Side-chain swaps in a minibinder against shikimate kinase

The target is a Bacillaceae shikimate kinase, the enzyme that phosphorylates shikimate on the way to the aromatic amino acids.

Target sequence: MKSIYLIGFMGSGKTTVASILAKRLGLSVQDTDQMVEDYYHLPIGKIFADHGEEVFRNYEHQMLSITNQQNTVIATGGGIIESKANLSWLSDKEVVYLKTSWHEIVRRLKFDNNRPIWNDHSRDKKALLARRESKYEQASKYIIHTDNKHADEIAEEMIRLIRIDD

Starting binder, 78 residues: NKEIKKVIQLLFKALSGGKATKSEIKHELIDLLKQAGFKELKKIVESQPGVDERDRKRILKILEQVDKILFRADDYQS

Predicted starting complex, target first:
């Protein structure tokens, strides 16, 4: 089956949903952020610090371009839609937008002790989400609203949508 | 936290000895920002005793630059 690409803002559950969906469908999992860090041997924050965002977008696109196009669920970074090259690549793919409201994102991330940067910049992140929402919607074939849903429920909803389109 | 304060002490020592490059300072501050966040880390740097004020200002400036960088990069953390 064609690979499934998950897009969405931080806190939308892309990585967790990708793992559950892949398990239920008997598919592999890839994560483009992990692929960048593994291939270039640096955390993404240090890539930004050393080379800047434009170079990172090039690295991101290179990793997206070598993702499995069959039998794989691909979790992507929150900014995947910021690059025209990435948007062009995704234009003929099975793309699912995991749409999470700002209030739900705040609720999910507020209790994550591994994201202290989030707690310092949450208002700026709200504006970032607002600027990105139309790009996520335009890039996606399917939209799944994630508020008040567990990752299992989101995966089941995705399976139903994909099977209807068959 | 005591571990973060110790790393900052070592960073000031490396800077005063001329042993730290800007890239090394950035990488260390990125790691610390992920642990503590901007507000806490800024307070620790501001309160560090026995350091040259030029070095303190330089680290604070780099910390602000790195914080802005990580704002853009934070989208890509799991």
């Amino acid at each position: 089956m064609k690979s499934i690409y998950l897009i969405g803002f931080m806190g939308s559950g892309k990585t967790t949903v990708a793992s559950i969906l892949a398990k239920r469908l008997g598919l592999s999992v890839q994560d483009t952020d992990q692929m960048v860090e593994d291939y270039y041997h640096l955390p993404i924050g240090k890539i930004f610090a050393d080379h800047g965002e434009e170079v990172f977008r090039n690295y991101e696109h290179q990793m997206l371009s070598i993702t499995n196009q069959q039998n794989t669920v691909i979790a992507t970074g929150g900014g995947i839609i910021e690059s025209k090259a990435n948007l062009s690549w995704l234009s003929d793919k099975e793309v699912v937008y995991l749409k999470t409201s700002w209030h739900e994102i705040v609720r999910r991330l507020k209790f994550d002790n591994n994201r202290p940067i989030w707690n310092d910049h949450s208002r700026d992140k709200k504006a970032l989400l607002a600027r990105r929402e139309s790009k996520y919607e335009q890039a996606s074939k399917y939209i799944i609203h994630t508020d008040n849903k567990h990752a299992d429920e989101i995966a089941e909803e995705m399976i139903r949508l994909i099977r209807i389109d068959d | 936290n005591k571990e973060i304060k110790k790393v900052i002490q070592l960073l000031f020592k490396a800077l005063s000895g001329g042993k730290a490059t800007k890239s090394e300072i950035k990488h260390e501050l990125i790691d610390l920002l992920k642990q503590a966040g901007f507000k806490e880390l800024k307070k620790i740097v501001e309160s560090q005793p026995g350091v040259d004020e030029r070095d303190r200002k330089r680290i604070l400036k780099i910390l602000e630059q790195v914080d802005k960088i990580l704002f853009r990069a934070d989208d890509y953390q799991s």

The site combines a helical stretch of the target from I44 to E60, a glycine loop at G77 to G79, and a region from R115 to R132 rich in basic residues. The binder lays its second helix against the target's K46 and D50, and runs its fourth helix and tail past F48 toward the glycine loop. All structures and outcomes here are computed predictions, untested by experiment.

1. Let's take H to K at position 27 with F to D at position 71. The pair is predicted to hurt binding badly relative to the starting design. Binder H27 lay against the target's K46 and hydrogen-bonded to D50, while binder F71 rested on the target's H121, D124 and K125. The mutant cannot be placed reliably. Setting a lysine beside a lysine, or trading an aromatic ring for a carboxylate, could each be responsible.

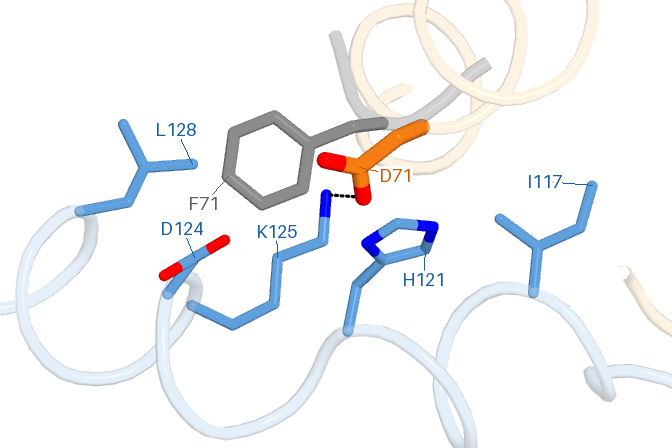
The F71D swap beside target I117, H121, D124, K125 and L128, with the old side chain gray, the new one orange and target residues blue. Dashes in these pictures mark polar contacts in a single prediction; a bond that most other predictions lack is treated as absent in the text.

2. For D to R at position 74, the predicted consequence is a large loss. Binder D74 sat against the target's M10, and with arginine there is no dependable pose. A long cation is probably unwelcome so near the target's R115 and K125.

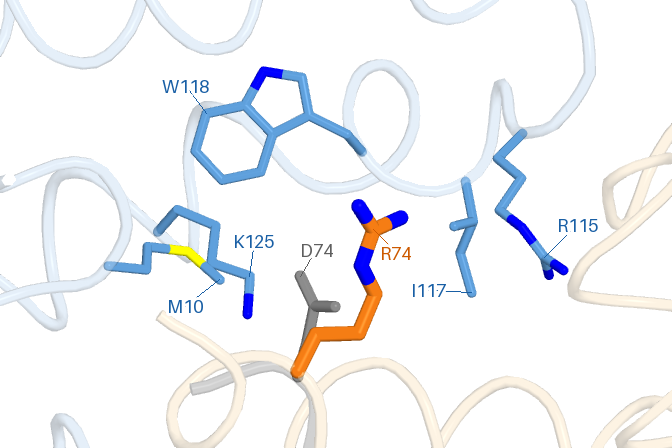
The D74R swap with target M10, R115, I117, W118 and K125.

3. Assuming the binder acquires R to L at position 72, the complex should be about as stable as before. Binder R72 touched the target's F48 and formed a salt bridge with E53, but also sat near its R57, R131 and R132. Leucine keeps only the F48 contact, so losing attraction and repulsion together may roughly cancel. The starting design remains the best so far.

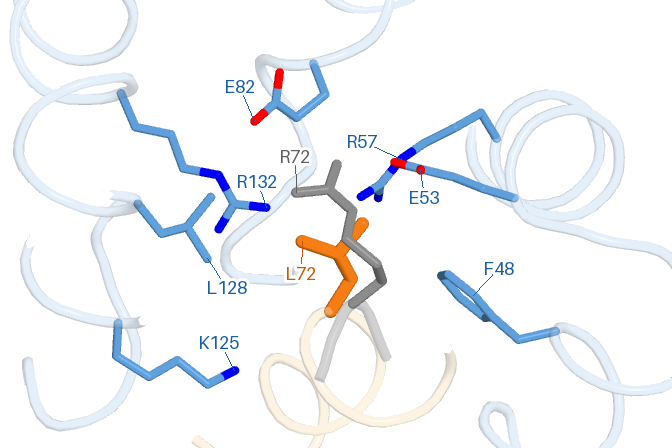
The R72L swap among target F48, E53, R57, E82, K125, L128 and R132.

4. With F to W at position 71 and D to R at position 75, the binder is expected to hold the target far less strongly. Binder D75 formed salt bridges with the target's K125 and R132, so arginine brings positive charge to a spot suited to an acid. The larger ring at 71 might also crowd the target's H121 and K125. No trustworthy pose emerges to help separate these effects.

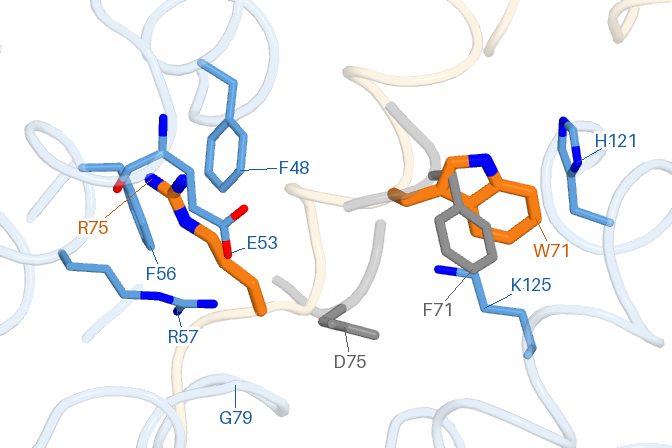
The F71W and D75R mutant laid onto the earlier pose, with target F48, E53, F56, R57, G79, H121 and K125.

5. Consider R to H at position 72 with A to L at position 73. Together they hurt predicted binding, and the pose becomes uncertain. Both original residues touched the target's F48. Since binder R72 could give way to leucine at little cost, I suspect the added bulk at 73, though histidine may have problems of its own.

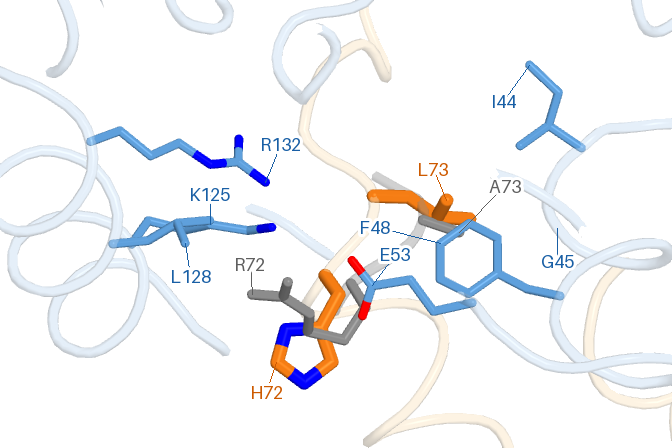
The R72H and A73L swaps near target I44, G45, F48, E53, K125, L128 and R132.

6. A to M at position 73, together with D to V at position 75, gives a predicted loss. Again the binder finds no convincing placement. Methionine needs more room against the target's F48 than alanine did, and valine cannot replace the salt bridges to the target's K125 and R132. Either could explain the result.

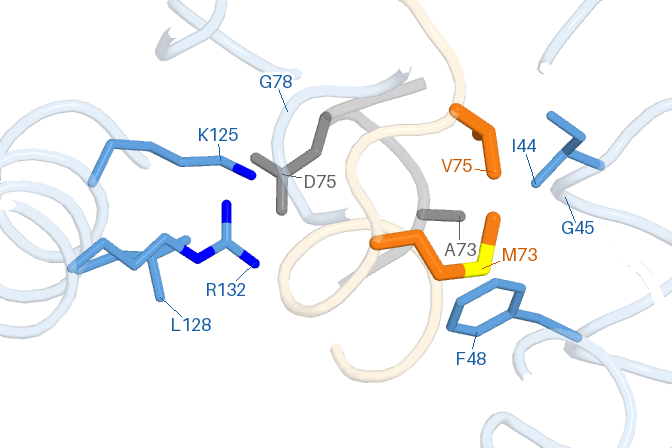
The A73M and D75V mutant laid onto the earlier pose, with target I44, G45, F48, G78, K125, L128 and R132.

7. Given S to R at position 23, the modelled complex is much more stable. Binder S23, on the second helix, offered a hydrogen bond to the target's D50. Arginine lies against that aspartate and forms a salt bridge, and this pairing of charge with extra contact is the likely source of the gain. The mutant becomes the best design so far.

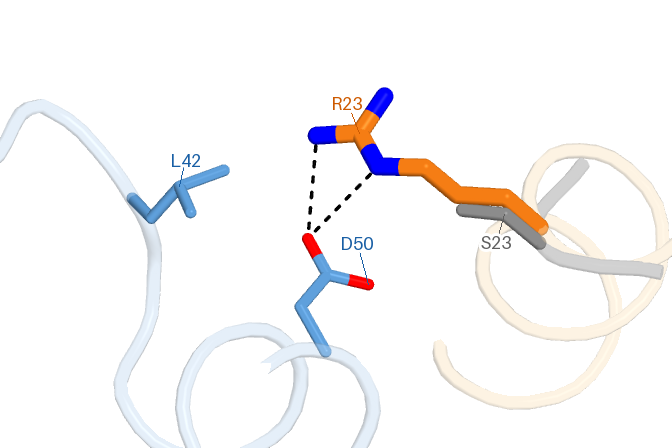
The S23R swap beside target L42 and D50.

8. If we make F to Y at position 38, the binder is predicted to bind about as strongly as the best design so far. This third-helix residue hydrogen-bonds to the target's D120 through the backbone, both before and after. The added hydroxyl finds no target partner, and the swap is not kept.

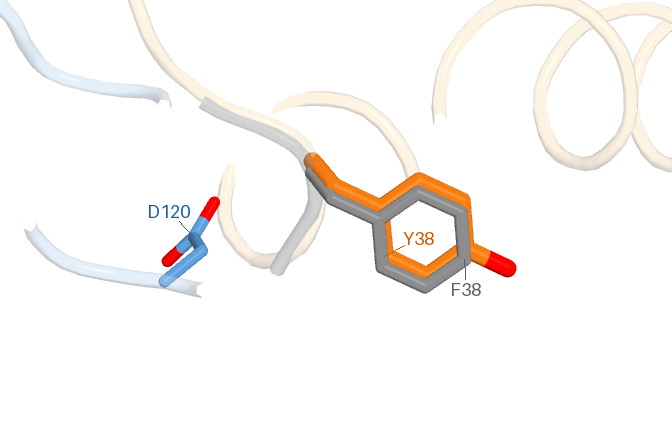
The F38Y swap with target D120.

9. Let's look at D to E at position 31 with K to Y at position 39. These sharply weaken predicted binding, leaving no reliable pose. Binder D31 made a salt bridge with the target's K46, and binder K39 a backbone hydrogen bond with D120. The longer acid might misalign the bridge, or tyrosine might suit the acidic D120 less well than lysine does.

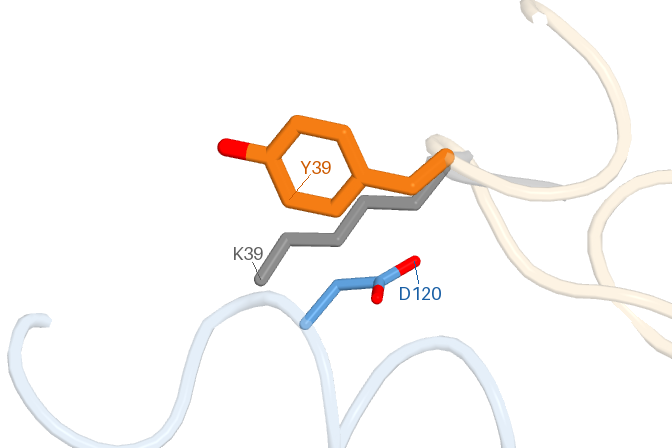
The K39Y swap, with the mutant laid onto the earlier pose beside target D120.

10. For R to K at position 23 and K to N at position 39, the computed result is a loss. Lysine at 23 only grazes the target's D50, and the salt bridge is gone. Asparagine at 39 keeps the backbone bond to the target's D120 and adds another hydrogen bond. The contacts point to position 23, suggesting that arginine's shape matters as well as its charge, although neither swap is isolated.

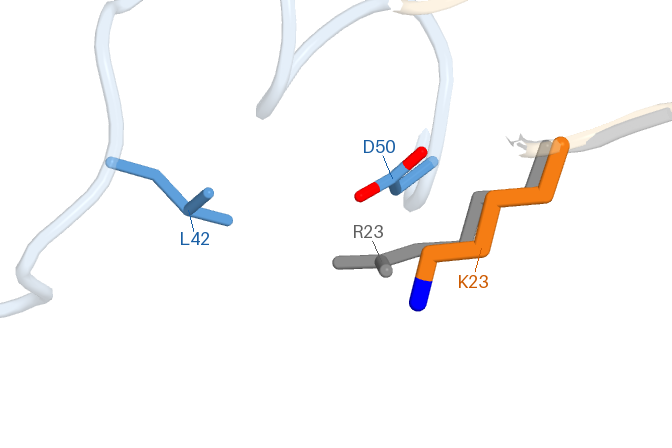
The R23K swap beside target L42 and D50.

11. Suppose the binder takes K to E at position 34 and F to Y at position 38. The complex is predicted to be more stable. Binder K34 only brushed the target's P43, N114, P116 and I117, and glutamate just skims N114. Binder Y38 has no steady contact here. Farther off, binder D75 gains contact with the target's L128 and a backbone bond to R132, and binder Y76 hydrogen-bonds to E53. The tyrosine swap alone was neutral, which implicates E34, perhaps through its charge near a basic region, but its own contacts don't explain the gain. Both swaps are carried forward.

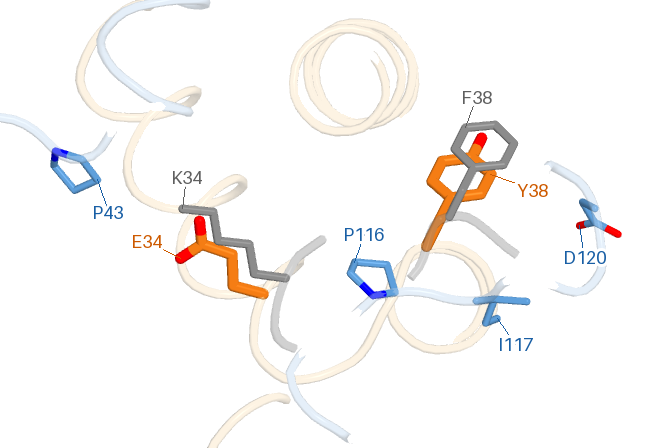
The K34E and F38Y swaps with target P43, P116, I117 and D120.

12. With K to R at position 39 and A to K at position 73, the binder should bind far less strongly. It no longer settles into a credible pose. The swap at 39 conserves charge at what is now a glancing contact with the target's D120. The likelier cause is the long, charged lysine where binder A73 met the target's F48.

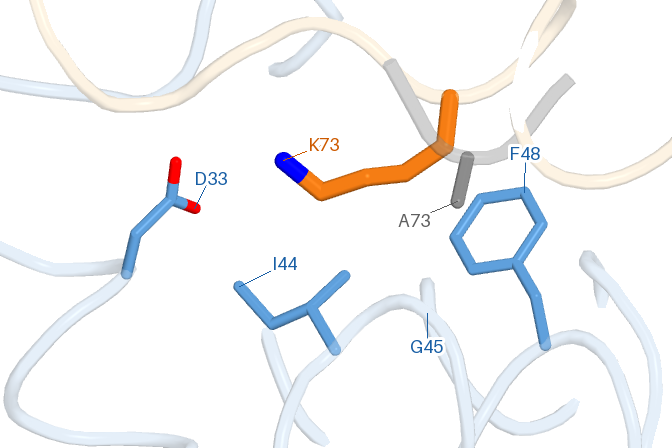
The A73K swap near target D33, I44, G45 and F48.

13. Now take D to M at position 74 with Q to M at position 77. The pair helps predicted binding. By this stage binder D74 touched the target's M10 and formed salt bridges with R115 and K125. Methionine gives up those bridges but nestles against M10, I117 and W118, a nonpolar patch that plausibly repays the loss. In the tail, binder M77 retains the glutamine's contact with the target's I44 and its backbone bond to G78. The credit cannot be divided, and both swaps join the best design so far.

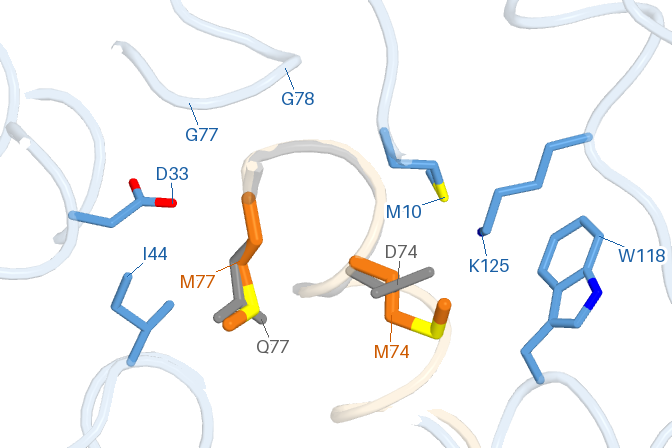
The Q77M and D74M swaps with target M10, D33, I44, G77, G78, W118 and K125.

14. I to W at position 30, along with K to L at position 68, brings a large predicted loss. Binder I30 rested against the target's K46, whereas tryptophan meets G45 and A49. The binder also loses the salt bridge from its D31 to K46, and the contacts from its H27 to D50 and its I69 to A49. Position 68 has no steady target contact either way, so the bulky ring probably disturbs the seating of the second helix.

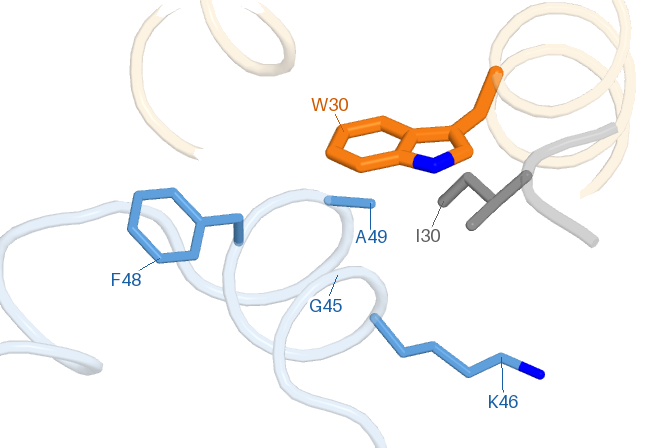
The I30W swap beside target G45, K46, F48 and A49.

15. Assuming A to Y at position 36 and M to N at position 77, the modelled complex is less stable. Position 36 hardly reaches the target's P116 with either residue. Asparagine at 77 gives up the target's I44 and G78 for backbone bonds to D33 and R115. Binder D75 shifts too, exchanging its salt bridge with the target's K125 for one with R132 and leaving L128. A rearranged tail is a plausible cause, though the tyrosine may contribute.

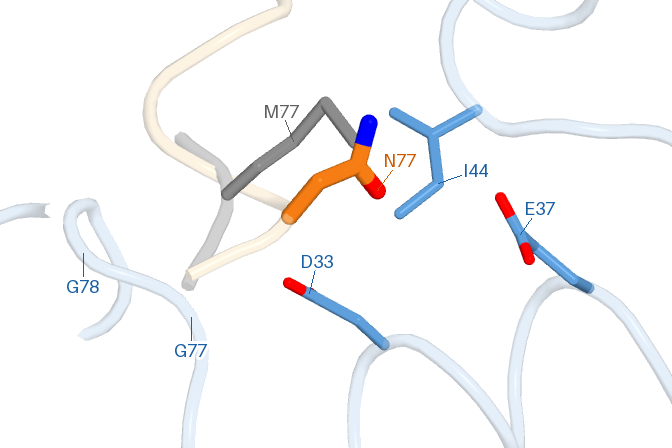
The M77N swap with target D33, E37, I44, G77 and G78.

16. If the binder takes A to G at position 73, it is expected to bind much less strongly. Without the methyl group, contact with the target's F48 nearly vanishes, and binder Y76 loses its hydrogen bonds to the target's E53 and R57. Glycine also tends to loosen a helix. Taken with the larger residues tried here, each alongside another swap, this suggests a snug, alanine-sized space.

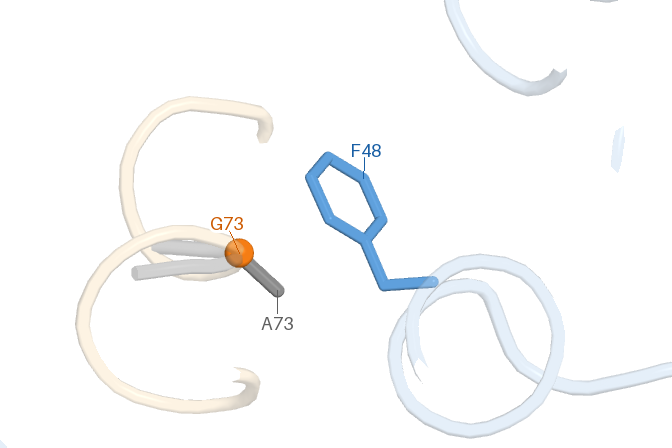
The A73G swap beside target F48.

17. Let's turn to L to K at position 33. It hurts predicted binding severely. Binder L33 lightly touched the target's P116 and I117, while lysine lies against W118 and makes a backbone bond to it. However, binder K39 loses contact with the target's D120, and binder D75 loses L128 and trades its backbone bond to R132 for a salt bridge. These exchanges hardly explain so large a drop; the leucine may help hold the binder's own helices together.

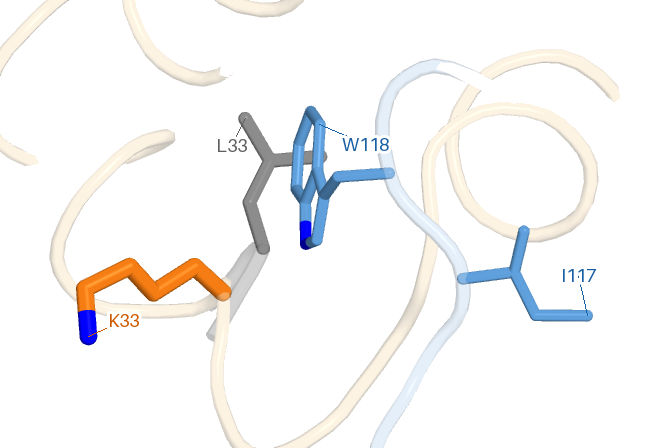
The L33K swap with target I117 and W118.

18. For M to L at position 77, the prediction is a loss. Leucine keeps both the contact with the target's I44 and the backbone bond to G78, so the contacts offer no explanation. Perhaps the unbranched, flexible methionine fits more easily.

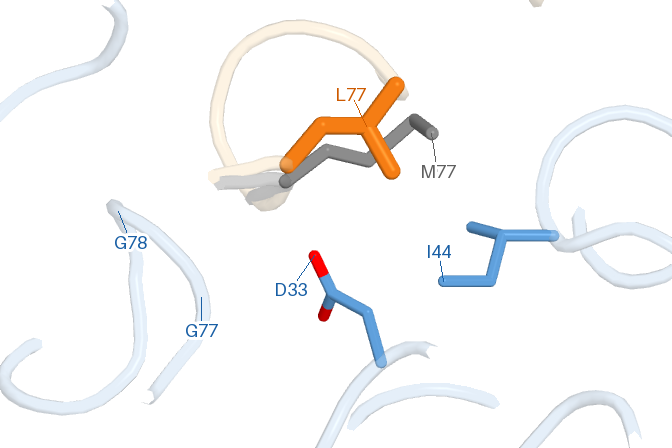
The M77L swap with target D33, I44, G77 and G78.

The best design overall is mutant 13, carrying S to R at position 23, K to E at 34, F to Y at 38, D to M at 74 and Q to M at 77. It is predicted to bind far better than the starting design, with a confidently modelled interface.

Final sequence: NKEIKKVIQLLFKALSGGKATKREIKHELIDLLEQAGYKELKKIVESQPGVDERDRKRILKILEQVDKILFRAMDYMS

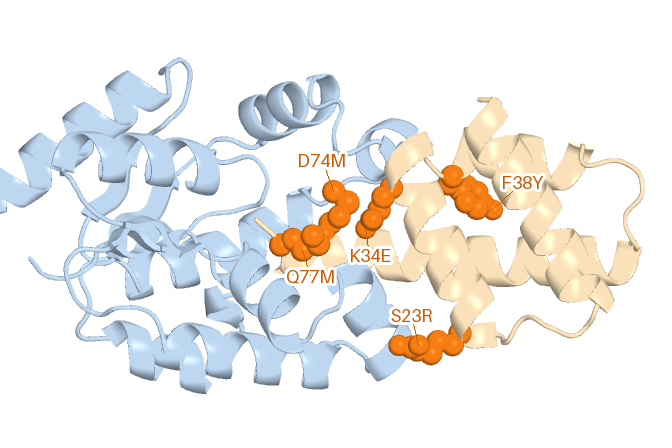
The whole final complex, with the target pale blue, the binder pale orange and side chains that differ from the start as orange spheres.

On the binder's second helix, the predictions favor arginine at 23 to pair with the target's D50, and keeping H27, I30 and D31 around the target's K46. They also favor leucine at 33 and, less certainly, an acid at 34, though neither makes much direct contact.

The binder's fourth helix and tail carry most of the interface. Here the predictions favor alanine at 73 against the target's F48, methionine at 74 against M10, I117 and W118, an acid at 75 facing K125 and R132, and methionine at 77 against I44. Binder F71 is worth keeping beside the target's K125. Binder Y76, never varied, reaches the target's F48, E53, F56 and R57. Positions 38 and 72 each tolerate the one swap tried alone.

The clearest things to avoid are arginine at binder position 74, glycine at 73 and lysine at 33, with a smaller predicted penalty for leucine at 77. The paired swaps also argue, less firmly, against bulk at 30 or 73 and against giving up the acid at 75.